# Editing a minibinder against a plasmid maintenance system killer protein

## The starting design

The starting design was a 94-residue minibinder with a short strand, a long loop and four helices. It lay across a plasmid maintenance system killer protein from Micrococcaceae, possibly a single domain of that protein. All structures and effects on binding came from a computational model, and none was measured.

Target sequence: MKVYSTNKKLAKAAASAAEAKKLYGADVGKALGLRIKQLHSARMISDLTGSTGKWAPKKHNLKGMYAAHVTPNYRLLVEFNDDETVANLIDIVDYH

Starting binder sequence: QQFEIDGDGWDEFDVDSEEAKNALSIFDLYVDLLEDAGSVDAISKDEFLDKYSEEELEQAEAQLKEFAELFDGEMKEFFEELAEFSAELRKKLQ

Backbone model:
């Protein structure tokens, strides 16, 4: 899929391993990279939910909003368009 | 503002090969079972042995060691532990 973000911090981290490490630390930053690679390889949401990262729709799934595990404690929130051709990175949240 | 994210910054990460998929799927299952069991020693090995072949565990062991070299701190240790766990499971199938 094509990957975009309106979140400047997250977009910088998603585009560069060095920025990811600086902005989110070594572990969260590198783990984010795994999910970004996965998103670029995916042709549709079922490629993600049928793969690693524990991709799941958010409660009510209010506009194609999904969460994936980044680390045991952090989640990546992503919104997909109706055609499942664009992934919009929303945020990384601490989840415990 | 909308920023396009290129994939080139993460070329070192293999997420598409069968080896990588098996390693990351073992990681996901391990995290789930660890949350349920509360300790590594209480994790059910049978769930892994029912899901993965000896060959899949061998390939995953190698890939988990490669992933560990990409990480620092707790994630590095976690991938290293998982590689050892996969090796122990593989030996049970021999």
């Amino acid at each position: 899929m094509k990957v975009y973000s309106t979140n400047k911090k997250l977009a910088k981290a998603a585009a560069s391993a060095a920025e990811a490490k600086k902005l989110y630390g070594a572990d969260v930053g590198k783990a984010l990279g795994l999910r970004i690679k996965q998103l670029h390889s995916a042709r549709m949401i079922s490629d993600l939910t049928g793969s690693t990262g524990k991709w799941a729709p958010k409660k009510h799934n209010l506009k194609g909003m999904y969460a994936a595990h980044v680390t045991p404690n952090y989640r990546l929130l992503v919104e997909f368009n109706d055609d499942e051709t664009v992934a919009n990175l929303i945020d990384i949240v601490d989840y415990h | 503002q909308q920023f396009e994210i290129d994939g080139d910054g993460w070329d070192e990460f293999d997420v598409d090969s069968e080896e990588a998929k098996n390693a990351l799927s073992i990681f996901d299952l391990y995290v789930d079972l660890l949350e349920d069991a509360g300790s590594v020693d209480a994790i059910s090995k049978d769930e892994f042995l029912d899901k993965y072949s000896e060959e899949e565990l061998e390939q995953a062991e190698a890939q988990l060691k490669e992933f560990a070299e990409l990480f620092d701190g707790e994630m590095k240790e976690f991938f290293e532990e998982l590689a050892e766990f996969s090796a122990e499971l593989r030996k049970k199938l021999q």

The binder's Phe3 and Ile5 formed backbone hydrogen bonds with Ser5 and Val3 of a target strand. In the binder's long loop, Trp10, Phe13 and Val15 covered a helical target surface that included Lys30, Gly33, Leu34 and Lys37. The binder's first helix met the target loop from Thr52 to Lys54, while binder residues Phe71 and Met75 rested on target Lys30 and Asp27, respectively.

Each trial edited the best binder so far, called the parent sequence, and was compared with it.

## Trial 1: Phe13His

Phe13His was expected to reduce affinity and was dropped. In the binder's long loop, phenylalanine had rested against target Lys30, Gly33 and Leu34. With histidine, the model could not place the binder reliably. A more polar ring probably suited this largely nonpolar patch less well.

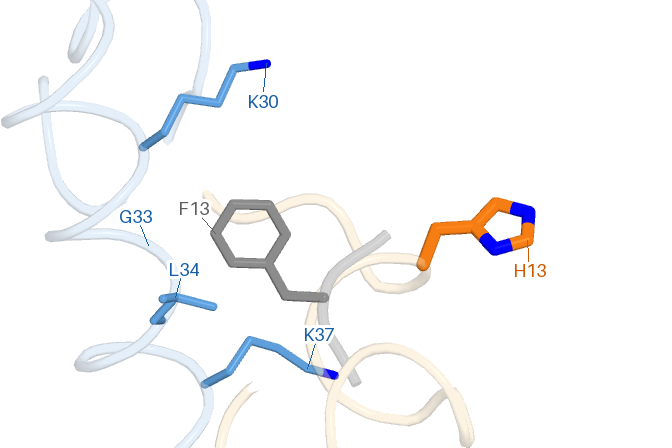
Phe13His is overlaid on the parent's pose near target Lys30, Gly33, Leu34 and Lys37, with the old side chain gray, the new one orange and target residues blue. Dashes in these pictures mark polar contacts in a single prediction; the discussion ignores those that don't recur across predictions.

## Trial 2: Ile5Phe

With Ile5Phe, the binder was predicted to bind more weakly, so isoleucine stayed. Just past the binder's strand, it had nestled between target Val3, Tyr4 and Ser5 and the helical Ala11, Ala14 and Ala15. The variant had no dependable pose, perhaps because a rigid ring was too bulky for that space.

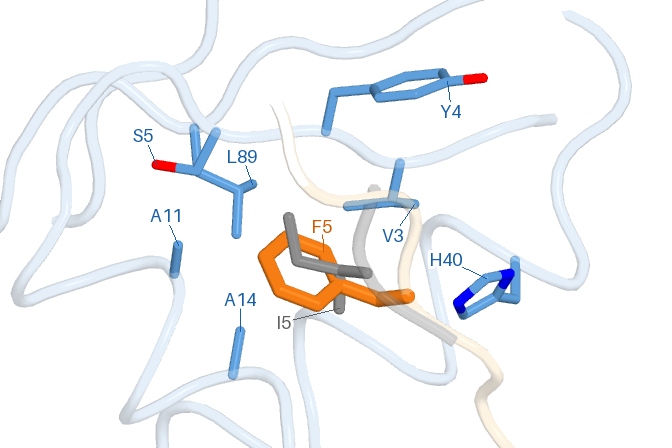
Ile5Phe is shown among target Val3, Tyr4, Ser5, Ala11, Ala14, His40 and Leu89.

## Trial 3: Glu4Gly/Phe13Asn

The pair Glu4Gly/Phe13Asn ranked lower and was discarded. Glycine removed a strand side chain that had lain on target Tyr4, and asparagine put a small polar group where phenylalanine had covered target Gly33 and Leu34. The binder's placement became uncertain, and either edit could have been responsible.

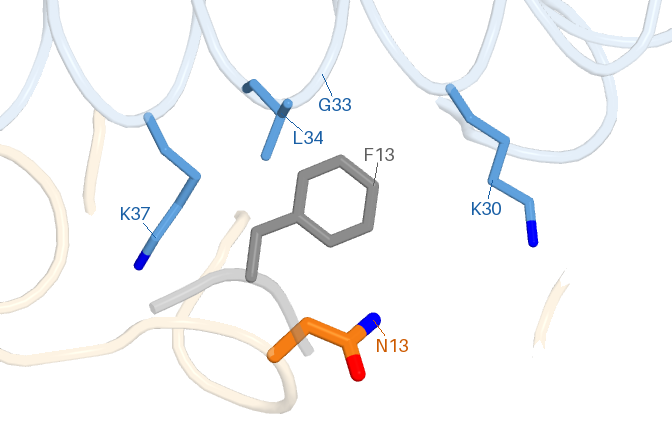
Phe13Asn is superimposed on the parent's pose beside target Lys30, Gly33, Leu34 and Lys37.

## Trial 4: Phe13Leu

Phe13Leu was expected to enhance affinity and entered the parent sequence. Leucine gave up contact with target Lys30 but kept Gly33 and Leu34, and its backbone formed a hydrogen bond to target Lys37. The neighbouring binder residue, Glu12, gained a salt bridge with Lys30. Taken with the histidine and asparagine variants, this suggested that the site favored a hydrophobic side chain but did not need a ring.

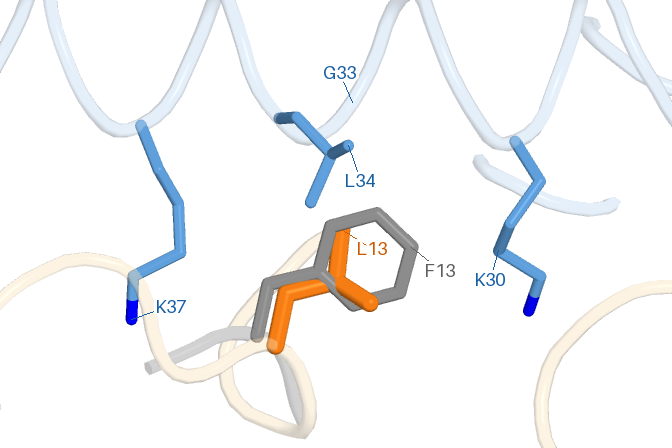
Phe13Leu is shown against target Lys30, Gly33, Leu34 and Lys37.

## Trial 5: Leu13Phe/Val31Asn/Lys51Glu/Ser86Val

Leu13Phe/Val31Asn/Lys51Glu/Ser86Val made the design far less likely to bind, by the model, and was rejected. It undid the leucine edit and made binder position 31 polar, where valine in the first helix had touched target Pro72. Binder Lys51 and Ser86, in the second and fourth helices, had made no lasting target contact. No clear pose emerged, and the loss could not be assigned to one edit.

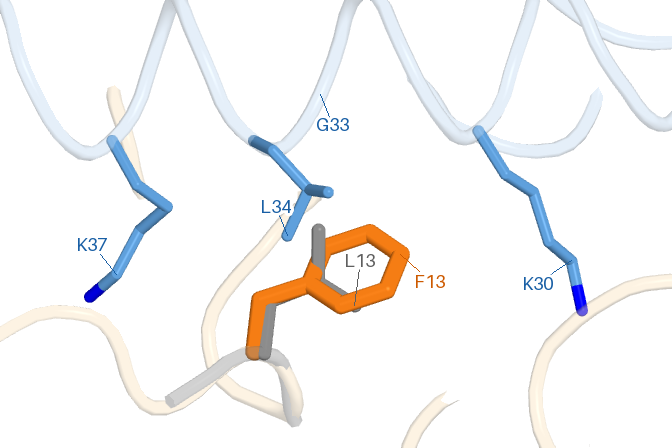
Leu13Phe appears beside target Lys30, Gly33, Leu34 and Lys37.

## Trial 6: Gly9Thr

The Gly9Thr variant was predicted to bind more tightly and became the parent sequence. Glycine in the binder's long loop had only grazed target Ala15 and Ala17, whereas threonine settled against Ala15. That added packing, or a stiffer loop, may have outweighed the contacts lost by binder Ile5 with target Ser5 and by binder Trp10 with target Lys30 and Lys37.

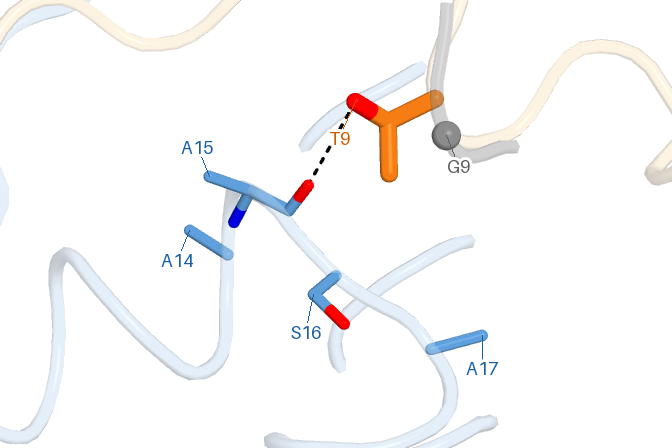
Gly9Thr is shown near target Ala14, Ala15, Ser16 and Ala17.

## Trial 7: Leu13Lys/Leu24Val/Leu70Gln/Phe71Ser

The design with Leu13Lys/Leu24Val/Leu70Gln/Phe71Ser was expected to be a much weaker binder and was set aside. Binder loop residues Leu13 and Phe71 had together covered target Lys30, Ala31, Gly33 and Leu34. From the binder's helices, Leu24 had met target Thr52 and Leu70 had brushed Lys30. The model found no reliable arrangement for the variant. Lost hydrophobic cover and a new positive charge near target lysines were plausible causes, but were not tested separately.

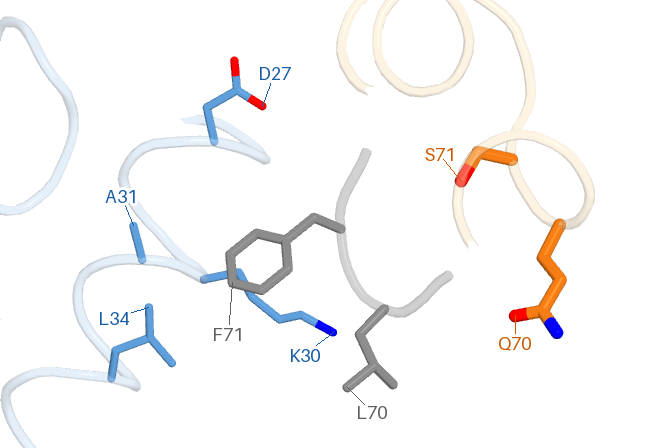
Phe71Ser and Leu70Gln are overlaid on the parent's pose by target Asp27, Lys30, Ala31 and Leu34.

## Trial 8: Glu35Tyr

Glu35Tyr ranked lower and was not kept. Glutamate in the binder's first helix had formed a salt bridge with target Arg75. Tyrosine instead leaned on target Pro72 and hydrogen-bonded to Asn73. Elsewhere, binder Asp11 gained a salt bridge with target Lys37, while binder Trp10 lost target Ala14 and Ser16, and binder Phe27 lost Pro72. The new contacts apparently did not repay these losses.

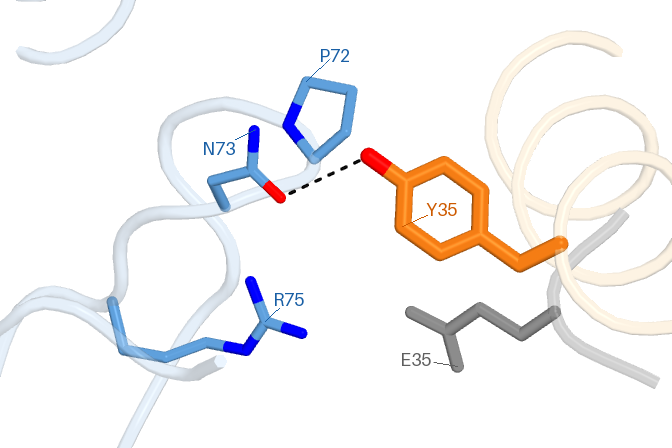
Glu35Tyr is shown with target Pro72, Asn73 and Arg75.

## Trial 9: Gly7Ala

Gly7Ala left predicted affinity about the same, and the parent sequence stood. Glycine in the binder's long loop had hardly reached target His40. Alanine made contact with it, as did the side chain of binder Ile5, but this extra packing brought no clear benefit.

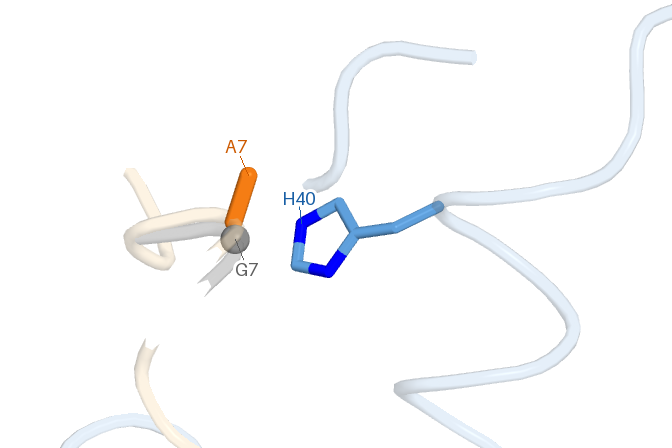
Gly7Ala is shown next to target His40.

## Trial 10: Phe3Ile/Glu4Ala/Leu70Lys/Gly73Pro

Together, Phe3Ile/Glu4Ala/Leu70Lys/Gly73Pro were expected to reduce affinity sharply, and none was retained. On the binder's strand, Phe3 had lain against target Lys8 and Ala11, and Glu4 against Tyr4. Binder Leu70 and Gly73 had only skimmed target Lys30 and Asp27. The variant could not be positioned with confidence. Poorer strand packing, repulsion between lysines or a loop strained by proline might each have contributed.

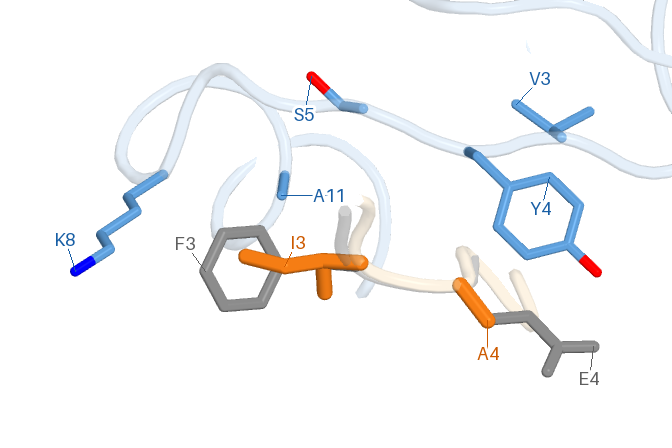
Phe3Ile and Glu4Ala appear alongside target Val3, Tyr4, Ser5, Lys8 and Ala11.

## Trial 11: Phe3Asn

With Phe3Asn, the design was less likely to bind, by the model, so phenylalanine remained. Asparagine made only faint contact with target Val3 and Tyr4, losing both the packing on Lys8 and Ala11 and the backbone hydrogen bond to Ser5. Binder Ile5 also lost target Ala11. The ring therefore seemed to help hold the two strands together.

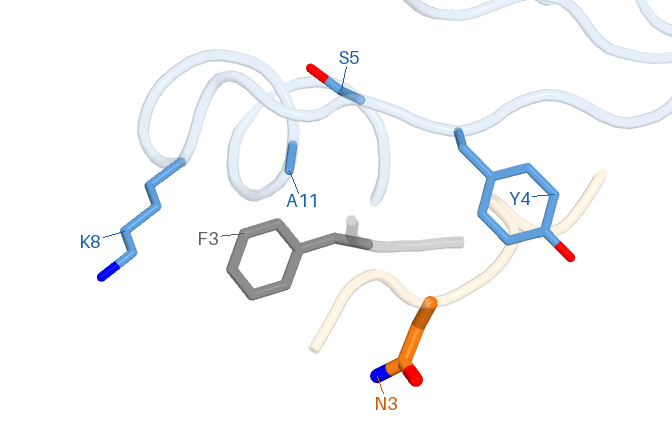
Phe3Asn is shown by target Tyr4, Ser5, Lys8 and Ala11.

## Trial 12: Gly7Ala/Lys92Glu

Gly7Ala/Lys92Glu was expected to give a stronger binder, and both edits were carried forward. Alanine again met target His40, while position 92 in the binder's fourth helix had no stable target contact before or after. Binder Trp10, Phe67 and Glu74 gained contacts with target Lys30, Leu34 and Asp27, respectively, although other contacts lapsed. Since Gly7Ala alone had been neutral, the gain seemed to need Lys92Glu, alone or in combination, for reasons the contacts did not reveal.

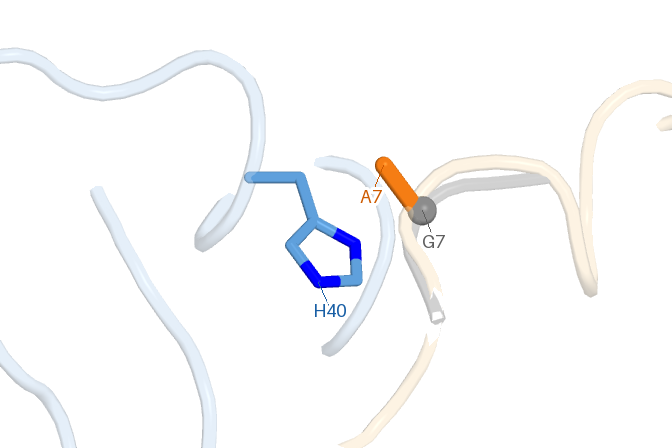
Gly7Ala is drawn with target His40.

## Trial 13: Phe3Thr

The Phe3Thr variant was predicted to bind more weakly and was dropped. Threonine scarcely reached target Tyr4, and the hydrogen bond to target Ser5 and packing on Lys8 and Ala11 disappeared, as with asparagine. Threonine generally suits strands, so the result pointed to a need for a large nonpolar side chain here.

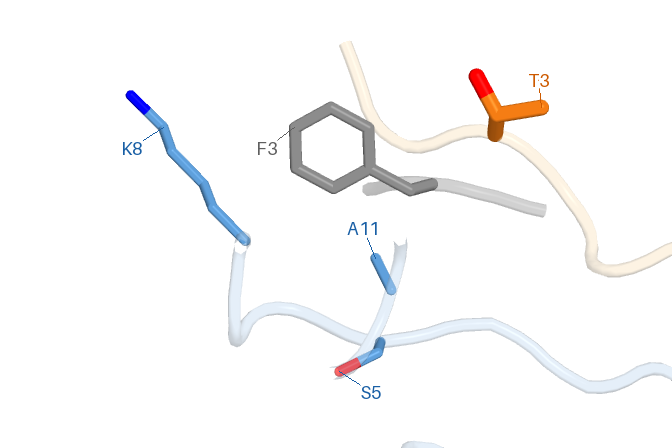
Phe3Thr is shown near target Ser5, Lys8 and Ala11.

## Trial 14: Asp32Tyr

Asp32Tyr was expected to reduce affinity greatly and was rejected. Aspartate in the binder's first helix had formed a salt bridge with target Lys54, which the neutral tyrosine only brushed. A second salt bridge, from binder Asp72 to target Lys21, was also lost. Charge pairing probably mattered more at Lys54 than added surface did.

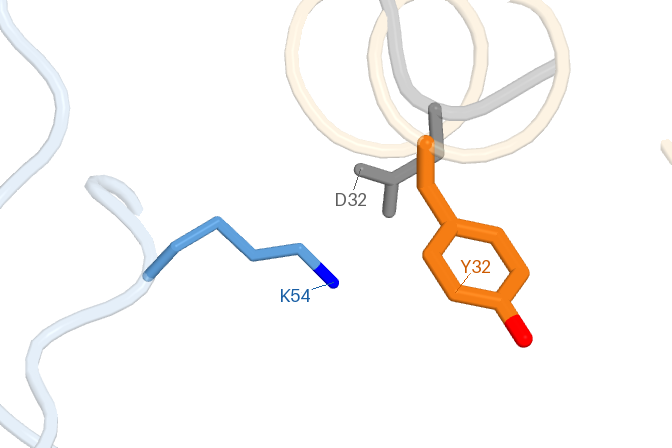
Asp32Tyr appears beside target Lys54.

## Trial 15: Lys21Asn

Lys21Asn ranked far lower, leaving the parent sequence unchanged. At this position in the binder's first helix, both side chains made only glancing contact with target Thr52, so local contacts did not explain the large drop. Contacts shifted in the binder's long loop, where Glu12 lost its salt bridge with target Lys30 and Val15 lost target Gln38, hinting at an indirect effect.

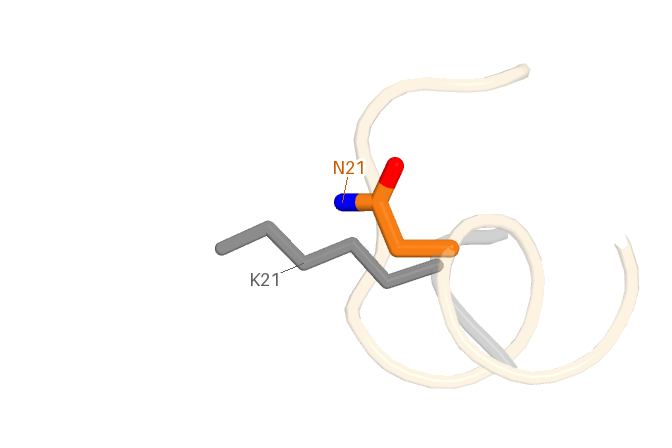
The binder's Lys21Asn is shown with no target residue near enough to draw.

## Trial 16: Val31Ile/Val40Pro/Asp72Glu/Phe78Leu

With Val31Ile/Val40Pro/Asp72Glu/Phe78Leu, the design was predicted to bind more tightly, and all four edits were kept. Binder Ile31 and Leu78, in the first and fourth helices, touched target Pro72 as their predecessors had, and binder loop position 40 still made no consistent contact. In another binder loop, Glu72 kept the salt bridge with target Lys21 and added packing on Ala26 and a backbone hydrogen bond to Asp27. Its longer reach may have helped, but no edit was isolated, and contacts elsewhere were both gained and lost.

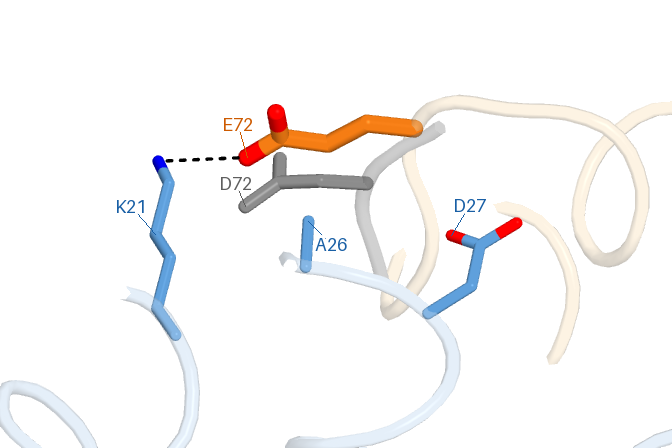
Asp72Glu is shown with target Lys21, Ala26 and Asp27.

## The resulting design

Trial 16 gave the best design, which was expected to be a far stronger binder than the start. It carried Gly7Ala/Gly9Thr/Phe13Leu/Val31Ile/Val40Pro/Asp72Glu/Phe78Leu/Lys92Glu.

Final binder sequence: QQFEIDADTWDELDVDSEEAKNALSIFDLYIDLLEDAGSPDAISKDEFLDKYSEEELEQAEAQLKEFAELFEGEMKELFEELAEFSAELRKELQ

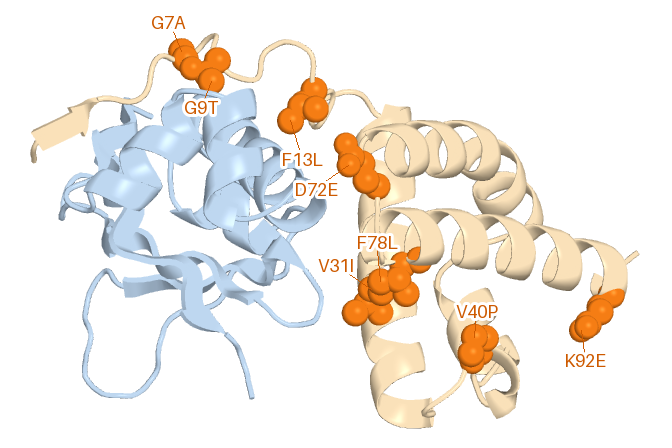
The whole final complex shows the target in pale blue, the binder in pale orange and the side chains that differ from the start as orange spheres.

## What this target wanted from a binder

The predictions favored pairing with the target's strand, supported by a large nonpolar Phe3 and a branched aliphatic Ile5 on the binder. Along the target's helical surface, they favored threonine at binder position 9 and leucine at 13, beside the hydrophobic Trp10 and Val15, which were never varied. They also favored acidic binder residues facing basic target ones: Asp32 at Lys54, Glu35 at Arg75 and, less certainly, Glu72 at Lys21. Nonpolar binder residues at 31 and 78 covered target Pro72, and Phe71 covered target Lys30 and Ala31, though these were edited only in groups.

On the binder, the predictions argued against small polar residues at 3, a bulky ring at 5, polar residues at 13 and tyrosine in place of the acids at 32 and 35. They also favored keeping the binder's Lys21, even though it hardly contacted the target.